# Shaping a minibinder against a SOCS box domain-containing protein

A tryptophan offers its broad indole ring from one strand of the target, a SOCS box domain-containing protein from Aeromonas. An 83-residue helical minibinder covers this ring and the nearby strands. All structures and binding effects described here are predicted by computation, not measured in a laboratory.

Target sequence: MLPLIFATLLLINDPKPTMEAQDICEQFVRTRIEIASFDEISALPIPQKVGEWLVEGQVKGPEGPLLFACHLDHQAERWILLNFSLWAPQPIKEV

Starting binder: SLEEAEEILALMPKANSKEFEELVRRFQRAAKKVIEKNKNDQDYAQFVSKLERASRILDTSDSSFERRKDFFLGAHILAALLS

Folding the sequences together gives this model.
Amino acid sequence: MLPLIFATLLLINDPKPTMEAQDICEQFVRTRIEIASFDEISALPIPQKVGEWLVEGQVKGPEGPLLFACHLDHQAERWILLNFSLWAPQPIKEV
Amino acid sequence: SLEEAEEILALMPKANSKEFEELVRRFQRAAKKVIEKNKNDQDYAQFVSKLERASRILDTSDSSFERRKDFFLGAHILAALLS
Repeated sequence: MLPLIFATLLLINDPKPTMEAQDICEQFVRTRIEIASFDEISALPIPQKVGEWLVEGQVKGPEGPLLFACHLDHQAERWILLNFSLWAPQPIKEV
Repeated sequence: SLEEAEEILALMPKANSKEFEELVRRFQRAAKKVIEKNKNDQDYAQFVSKLERASRILDTSDSSFERRKDFFLGAHILAALLS
């Protein structure tokens, strides 16, 4: 019983890097815009690129919904932003 | 190529409707190679699925926001996988 509990705890520890990637990406979004809420957020590890994550989601911004994405690298307990986008999918202006 | 994916991402926020359709068609051509390369690799299954969804946005009557959301994610996946 005890060995199964320890193994289970180690396996459940999987969500921590996911939550850290999401939290880091949220911090980068907050440095760019004032937001009312994060509506959606997900983080996926990139296959064959150890430590690299793609975080994407949607926020409520001052002028409506915005999409965001962070390409992150997690090395030696440090998160590095490799790429970042923040986009309002509706055309703002047609000329 | 990574350069094509990066250009698609750079042009996407500035594109009018016609230019956006052309960016989707450029994405389809670049993504096809990545999809074919990885379609049998279970580790890529979610990414392949999202690339395929992004490739089909011109075929759907979904709302403009949902189509653009699907493409936004697909373009970032393409760039990340090629980087």

The tryptophan, W87, meets binder residues M12 and P13 from helix 1, and R68 and F72 from helix 4. Helix 4 runs across the target's strands, while helix 3 rests against target L44, P47 and Q48. Each trial mutates the parent sequence, meaning the best design so far, and is judged against it. Mutations always refer to the binder.

## Helix 4 and the surface around target W87

In trial 1, F65Y+F72R is predicted to impair binding. In helix 4 of the parent, F72 lies across target L67, F68, A69, S85 and W87, a largely nonpolar patch well suited to a phenyl ring. Arginine keeps only W87. Tyrosine at 65 holds target P89 but loses Q58 and P65, and helix 1 lets go of W87. Extra packing by binder F47 apparently cannot compensate, and the starting design remains the parent.

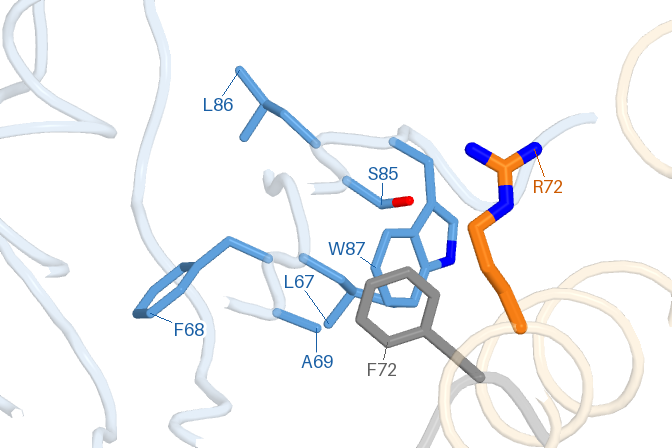
F72R, with the old side chain in gray, the new one in orange, and target residues including L67, A69 and W87 in blue. Here and below, any dashes link polar atoms that lie close in one sampled model; only those that persist from model to model count as bonds in the text.

With R68Y+L81G, in trial 2, the binder ranks far below the parent sequence in predicted binding. Binder R68 lies against target W87 and P89 and hydrogen-bonds to the P89 backbone, while L81, late in helix 4, only grazes target I46, P47 and K49. The variant cannot be placed reliably. Tyrosine may fit poorly, or glycine may loosen the helix.

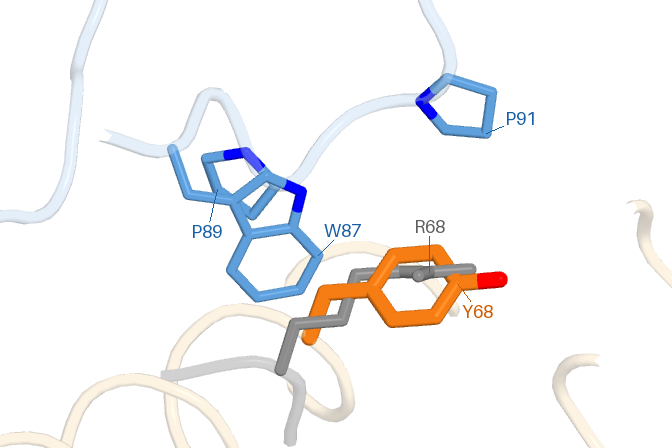
R68Y overlaid on the parent's pose, near target W87, P89 and P91.

Think of trial 3, F20V+R68E, as a predicted downgrade to binding. Glutamate at 68 touches target P89, Q90 and I92, but gives up W87 and the backbone hydrogen bond. In helix 2, position 20 trades a glancing contact with W87 for packing against I92. Binder K69 also loses its hydrogen bond to target Q58, so the new loop contacts seem to be worth less than what they replace.

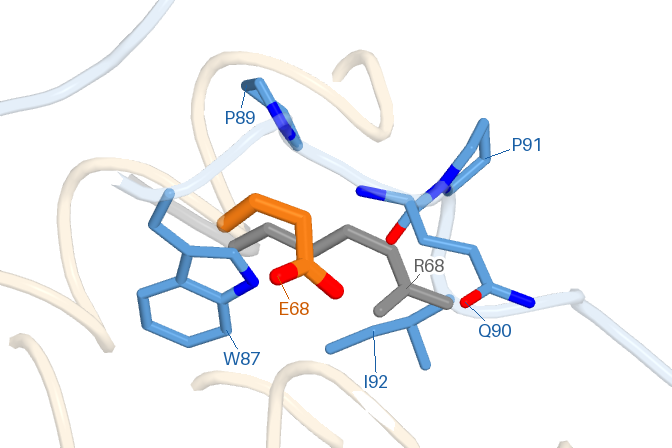
R68E beside target W87, P89, Q90 and I92.

Introduced in trial 4, R68I+L73R gives a predicted affinity that is severely compromised. Isoleucine has no side-chain donor to replace the bond from R68 to the target backbone. Binder L73 rests against target E56, where an arginine might seem a natural partner, but no dependable complex emerges to support that pairing. Either mutation could be responsible.

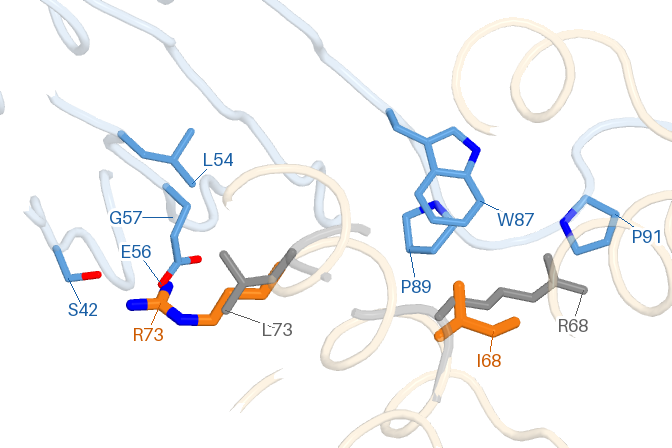
R68I+L73R overlaid on the parent's pose, with target L54, E56, W87 and P89.

In trial 5, K69E+L81Y is expected to weaken binding greatly. Binder K69 forms a salt bridge with target E40, hydrogen-bonds to Q58 and leans on L67. Glutamate keeps L67 and adds P89, but loses both polar links and plausibly repels E40. Although Y81 now sits against target I46 and P47, the binder shifts and helix 1 loses W87.

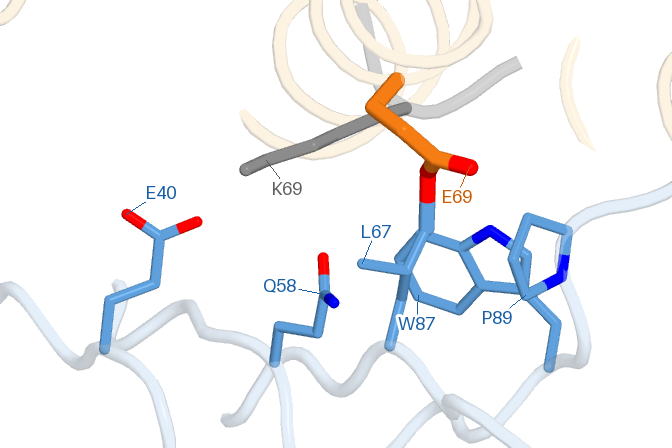
K69E among target E40, Q58, L67 and P89.

## The flanking helices and the central patch

With F47A+F72N, in trial 6, the binder is expected to fall far behind the parent sequence. F47, in helix 3, covers target L44 and P47, and F72 covers the central patch beside W87. Both rings give way to much smaller side chains, and the binding geometry becomes uncertain. Lost nonpolar packing is a likely cause, though this pair does not show which ring matters more.

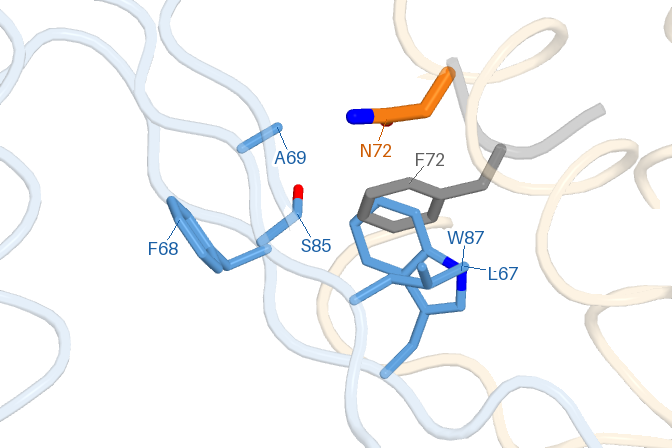
F72N facing target L67, F68, A69, S85 and W87.

Trial 7, L9N+N16H, amounts to a major downgrade in predicted binding. Binder L9, in helix 1, only brushes target N83, and its replacement has no stable partner. Loop position 16 has none before or after. The binder nevertheless moves, gaining a salt bridge from its K50 to target E56 and losing the packing of R68 against target P89. Contacts at the mutated positions do not explain so large a drop.

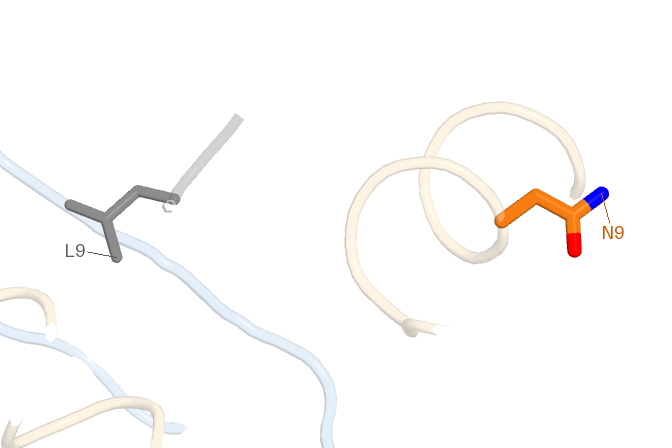
L9N with the parent overlaid on the new pose, and no target residue near enough to draw.

In trial 8, R68K+L81K leaves the computed affinity badly reduced, with no trustworthy placement on the target. Lysine keeps the charge at 68 but lacks the flat guanidinium group, which may matter beside target W87 and P89. At 81, it puts a charge near the target's nonpolar I46 and P47 and its positive K49. Either change could do the damage.

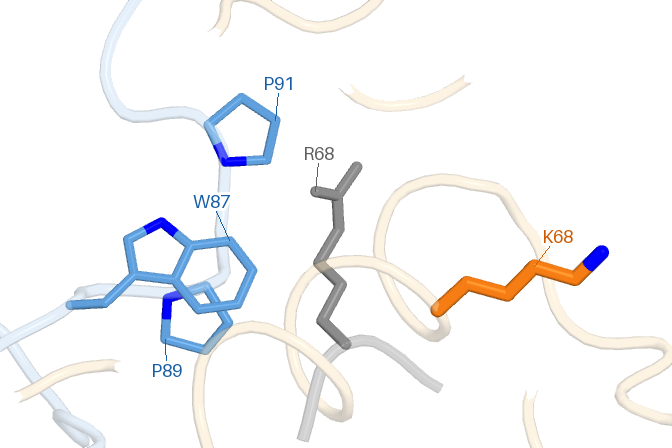
R68K overlaid on the parent's pose, next to target W87, P89 and P91.

In trial 9, A30V+F47A is predicted to improve binding. Position 30, in helix 2, makes no lasting target contact with either side chain. Alanine at 47 gives up target P47 and only skims L44, yet helix 4 gains packing in the same area: binder I77 meets target L44, A80 meets I46, and L81 meets P47. Binder P13 loosens its contact with W87.

Removing the ring may let helix 4 settle closer, although V30 could contribute through the fold. The result also points to F72N as the likelier problem in trial 6. A30V+F47A is carried forward as the new parent sequence.

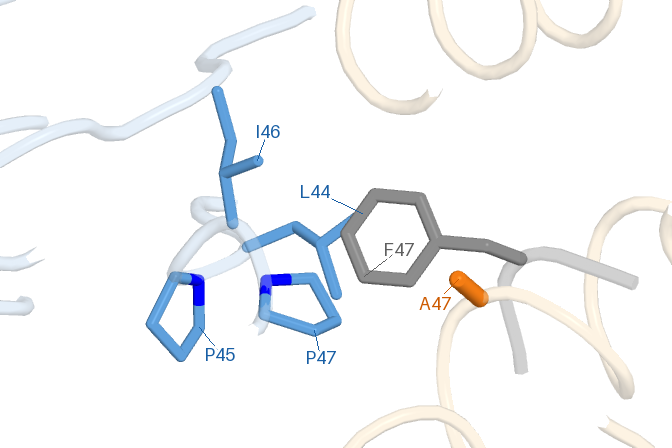
F47A beside target L44, P45, I46 and P47.

## The end of helix 4 near target L54

With P13K+H76N, in trial 10, the binder is predicted to rank far below this new parent. Binder H76 nestles against target L54, A69 and S85 and hydrogen-bonds to S85, whereas P13 has only a faint contact with W87. The variant has no well-defined binding position. Asparagine can form hydrogen bonds too, but may lack the reach and packing surface of histidine. An effect of lysine in helix 1 cannot be excluded.

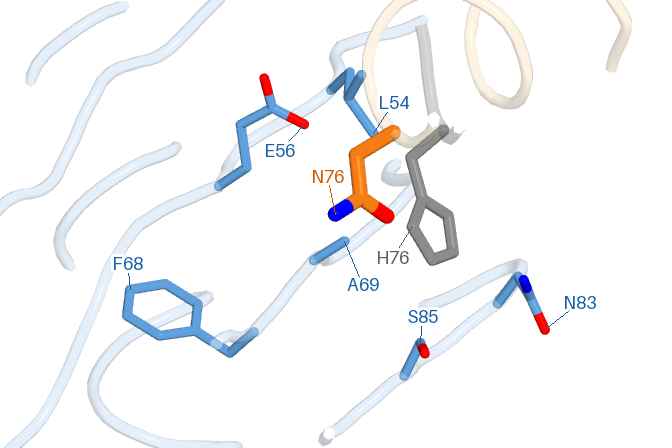
H76N overlaid on the parent's pose, with target L54, A69 and S85.

Think of trial 11, L73H+A80Q, as a steep downgrade to modelled binding. In the parent, L73 touches target E56, and the methyl group of A80 tucks against target I46 and L54. Glutamine is plausibly too long and polar for that spot, but the variant's contacts are uncertain, and histidine at 73 may share the blame.

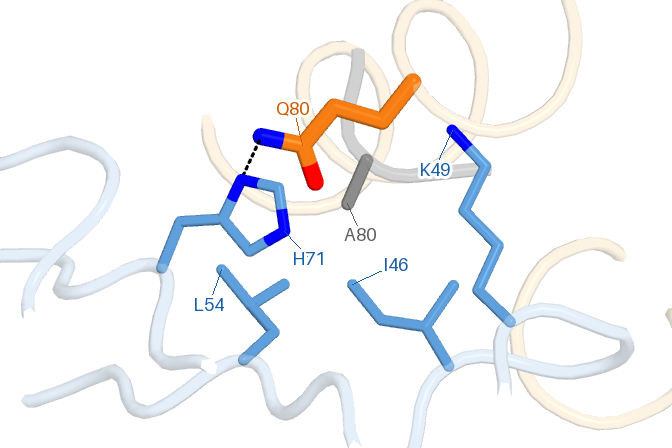
A80Q near target I46, K49, L54 and H71.

Introduced in trial 12, F65H+A80W gives a much poorer predicted affinity and no reliable arrangement of the complex. Histidine offers a smaller, more polar ring where F65 meets target Q58, P65 and P89. Tryptophan at 80 is hydrophobic enough for target I46 and L54, but far bulkier than alanine. Together with the glutamine variant, this suggests limited room at 80, though neither mutation is tested alone.

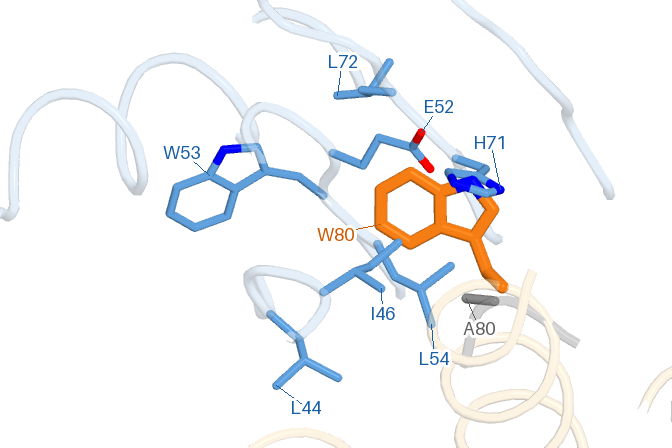
A80W overlaid on the parent's pose, among target L44, I46, L54 and H71.

## The first half of helix 4 and the loop beyond target W87

In trial 13, R68I+L73K is expected to impair binding severely. In the current parent, R68 still lies against target W87 and P89, though without its earlier hydrogen bond, and L73 still meets target E56. As in trial 4, a branched nonpolar residue at 68 combined with a positive charge at 73 leaves the complex unresolved. A nearby opposite charge is evidently no guarantee of a useful salt bridge.

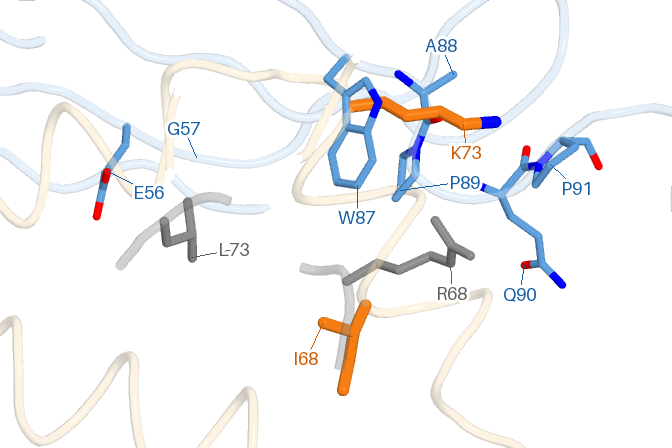
R68I+L73K overlaid on the parent's pose, with target E56, W87 and P89.

With R68V+F72S, in trial 14, the binder is predicted to rank far beneath the parent sequence. Both original side chains touch target W87, and both replacements are much shorter and less favorable in a helix. No convincing fit is found, plausibly because valine and serine leave the indole and the adjoining patch poorly covered.

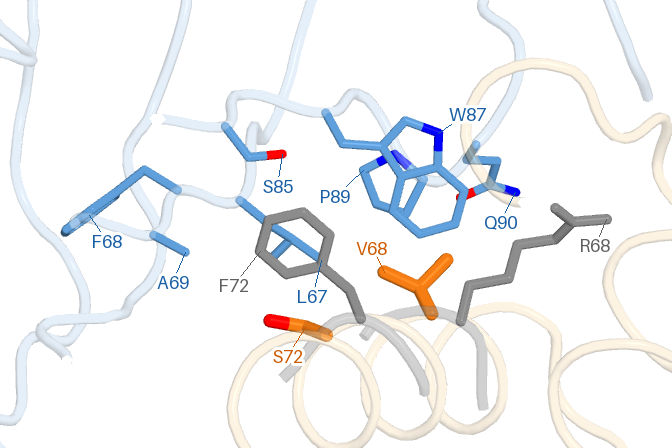
R68V+F72S overlaid on the parent's pose, facing target L67, A69, W87 and P89.

Read trial 15, F65I+F72A, as a large expected loss of binding. Both replacements are nonpolar, but they remove the rings that meet target Q58, P65 and P89 at one site and the central patch at the other. The new contacts cannot be assigned with confidence. Hydrophobic character alone seems insufficient, with size and shape mattering at one or both positions.

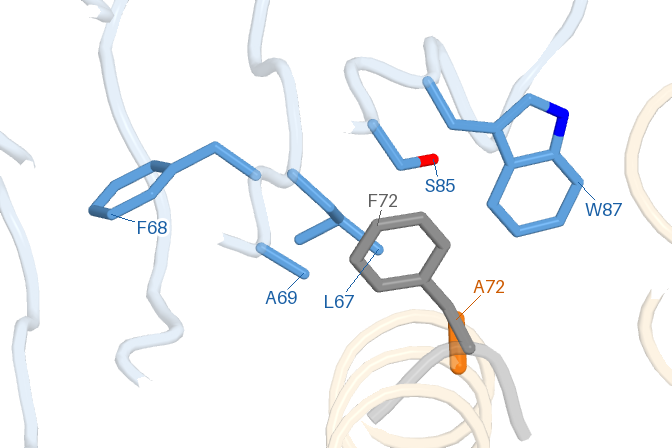
F72A overlaid on the parent's pose, above target L67, F68, A69, S85 and W87.

In trial 16, K69H+F72I sharply lowers the computed affinity and leaves the binder's position in doubt. Histidine is shorter than lysine and mostly neutral, so it is unlikely to preserve the salt bridge to target E40. Isoleucine keeps some nonpolar bulk at 72, but lacks the flat face that phenylalanine spreads between target L67 and W87. Both losses may contribute.

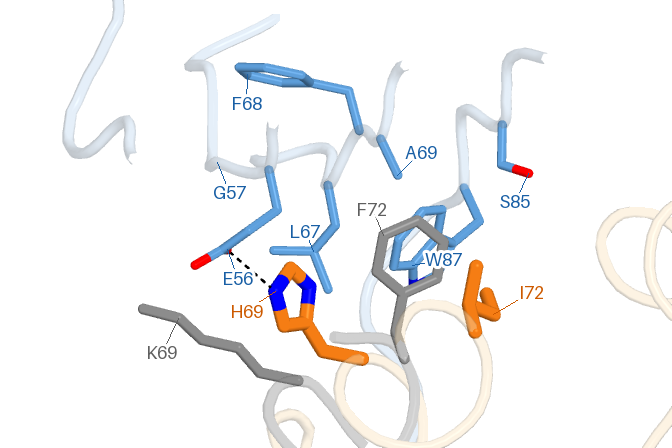
K69H+F72I with target E56, L67, A69 and W87.

In trial 17, R68Q+F71L is predicted to strengthen binding. Glutamine retains the packing against target W87 and P89, adds I92, and hydrogen-bonds to the Q90 backbone. Neither residue at 71 has a persistent target contact. Elsewhere the interface spreads along the target's tail: binder N16 meets V95, while binder S17 touches E94 and forms a backbone-to-backbone hydrogen bond with K93.

Glutamate at 68 also reaches I92 in trial 3, but it loses W87 and its side chain cannot donate a hydrogen bond, so the neutral amide may suit this loop better. F71L could also help by adjusting the binder's internal packing. Both mutations are kept.

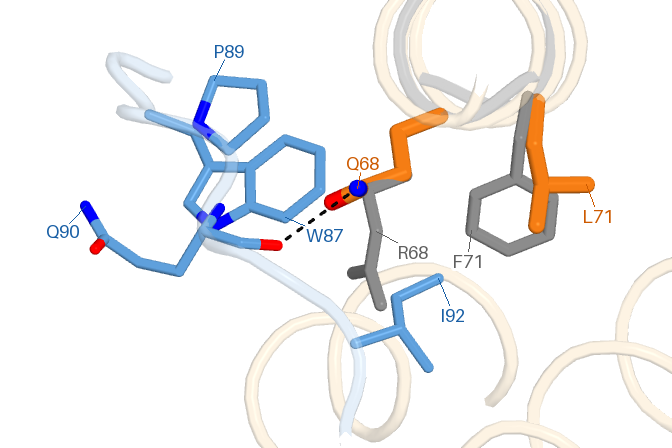
R68Q+F71L beside target W87, P89, Q90 and I92.

## The interface as a whole

The best design overall carries A30V+F47A+R68Q+F71L. It is predicted to bind far better than the starting design, and its interface is modelled with confidence.

Final binder: SLEEAEEILALMPKANSKEFEELVRRFQRVAKKVIEKNKNDQDYAQAVSKLERASRILDTSDSSFERQKDLFLGAHILAALLS

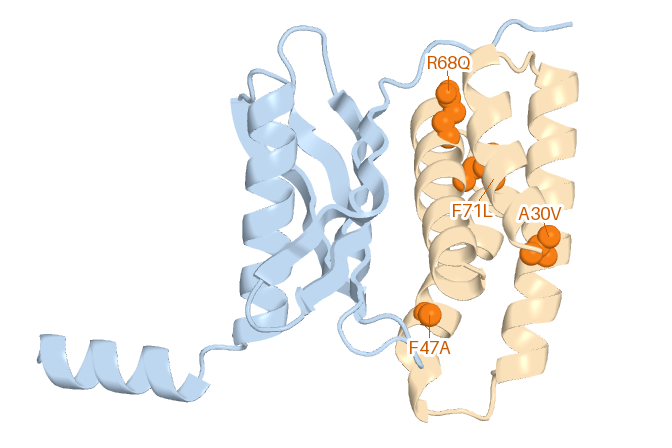
The final complex, with the target in pale blue, the binder in pale orange, and side chains that differ from the start as orange spheres.

The predictions favor a binder whose helix 4 carries the interface. They favor phenylalanine at 72 on the patch beside target W87, another at 65 against target P65 and P89, lysine at 69 for target E40 and Q58, and histidine at 76 for target L54 and S85. At 68, glutamine fares best, paired with leucine at 71, in a design where binder residues 16 to 20 also engage the target's tail.

Toward target L44, I46 and L54, the preferred combination has alanines at binder positions 47 and 80, with nonpolar L73, I77 and L81 nearby. The predictions argue against losing the ring at 72, a negative charge at 69, a positive charge at 73 and bulk at 80. They also advise care with lightly engaged binder residues such as L9 and L81. Because every mutation is tried with a partner, each of these single-position preferences remains an inference.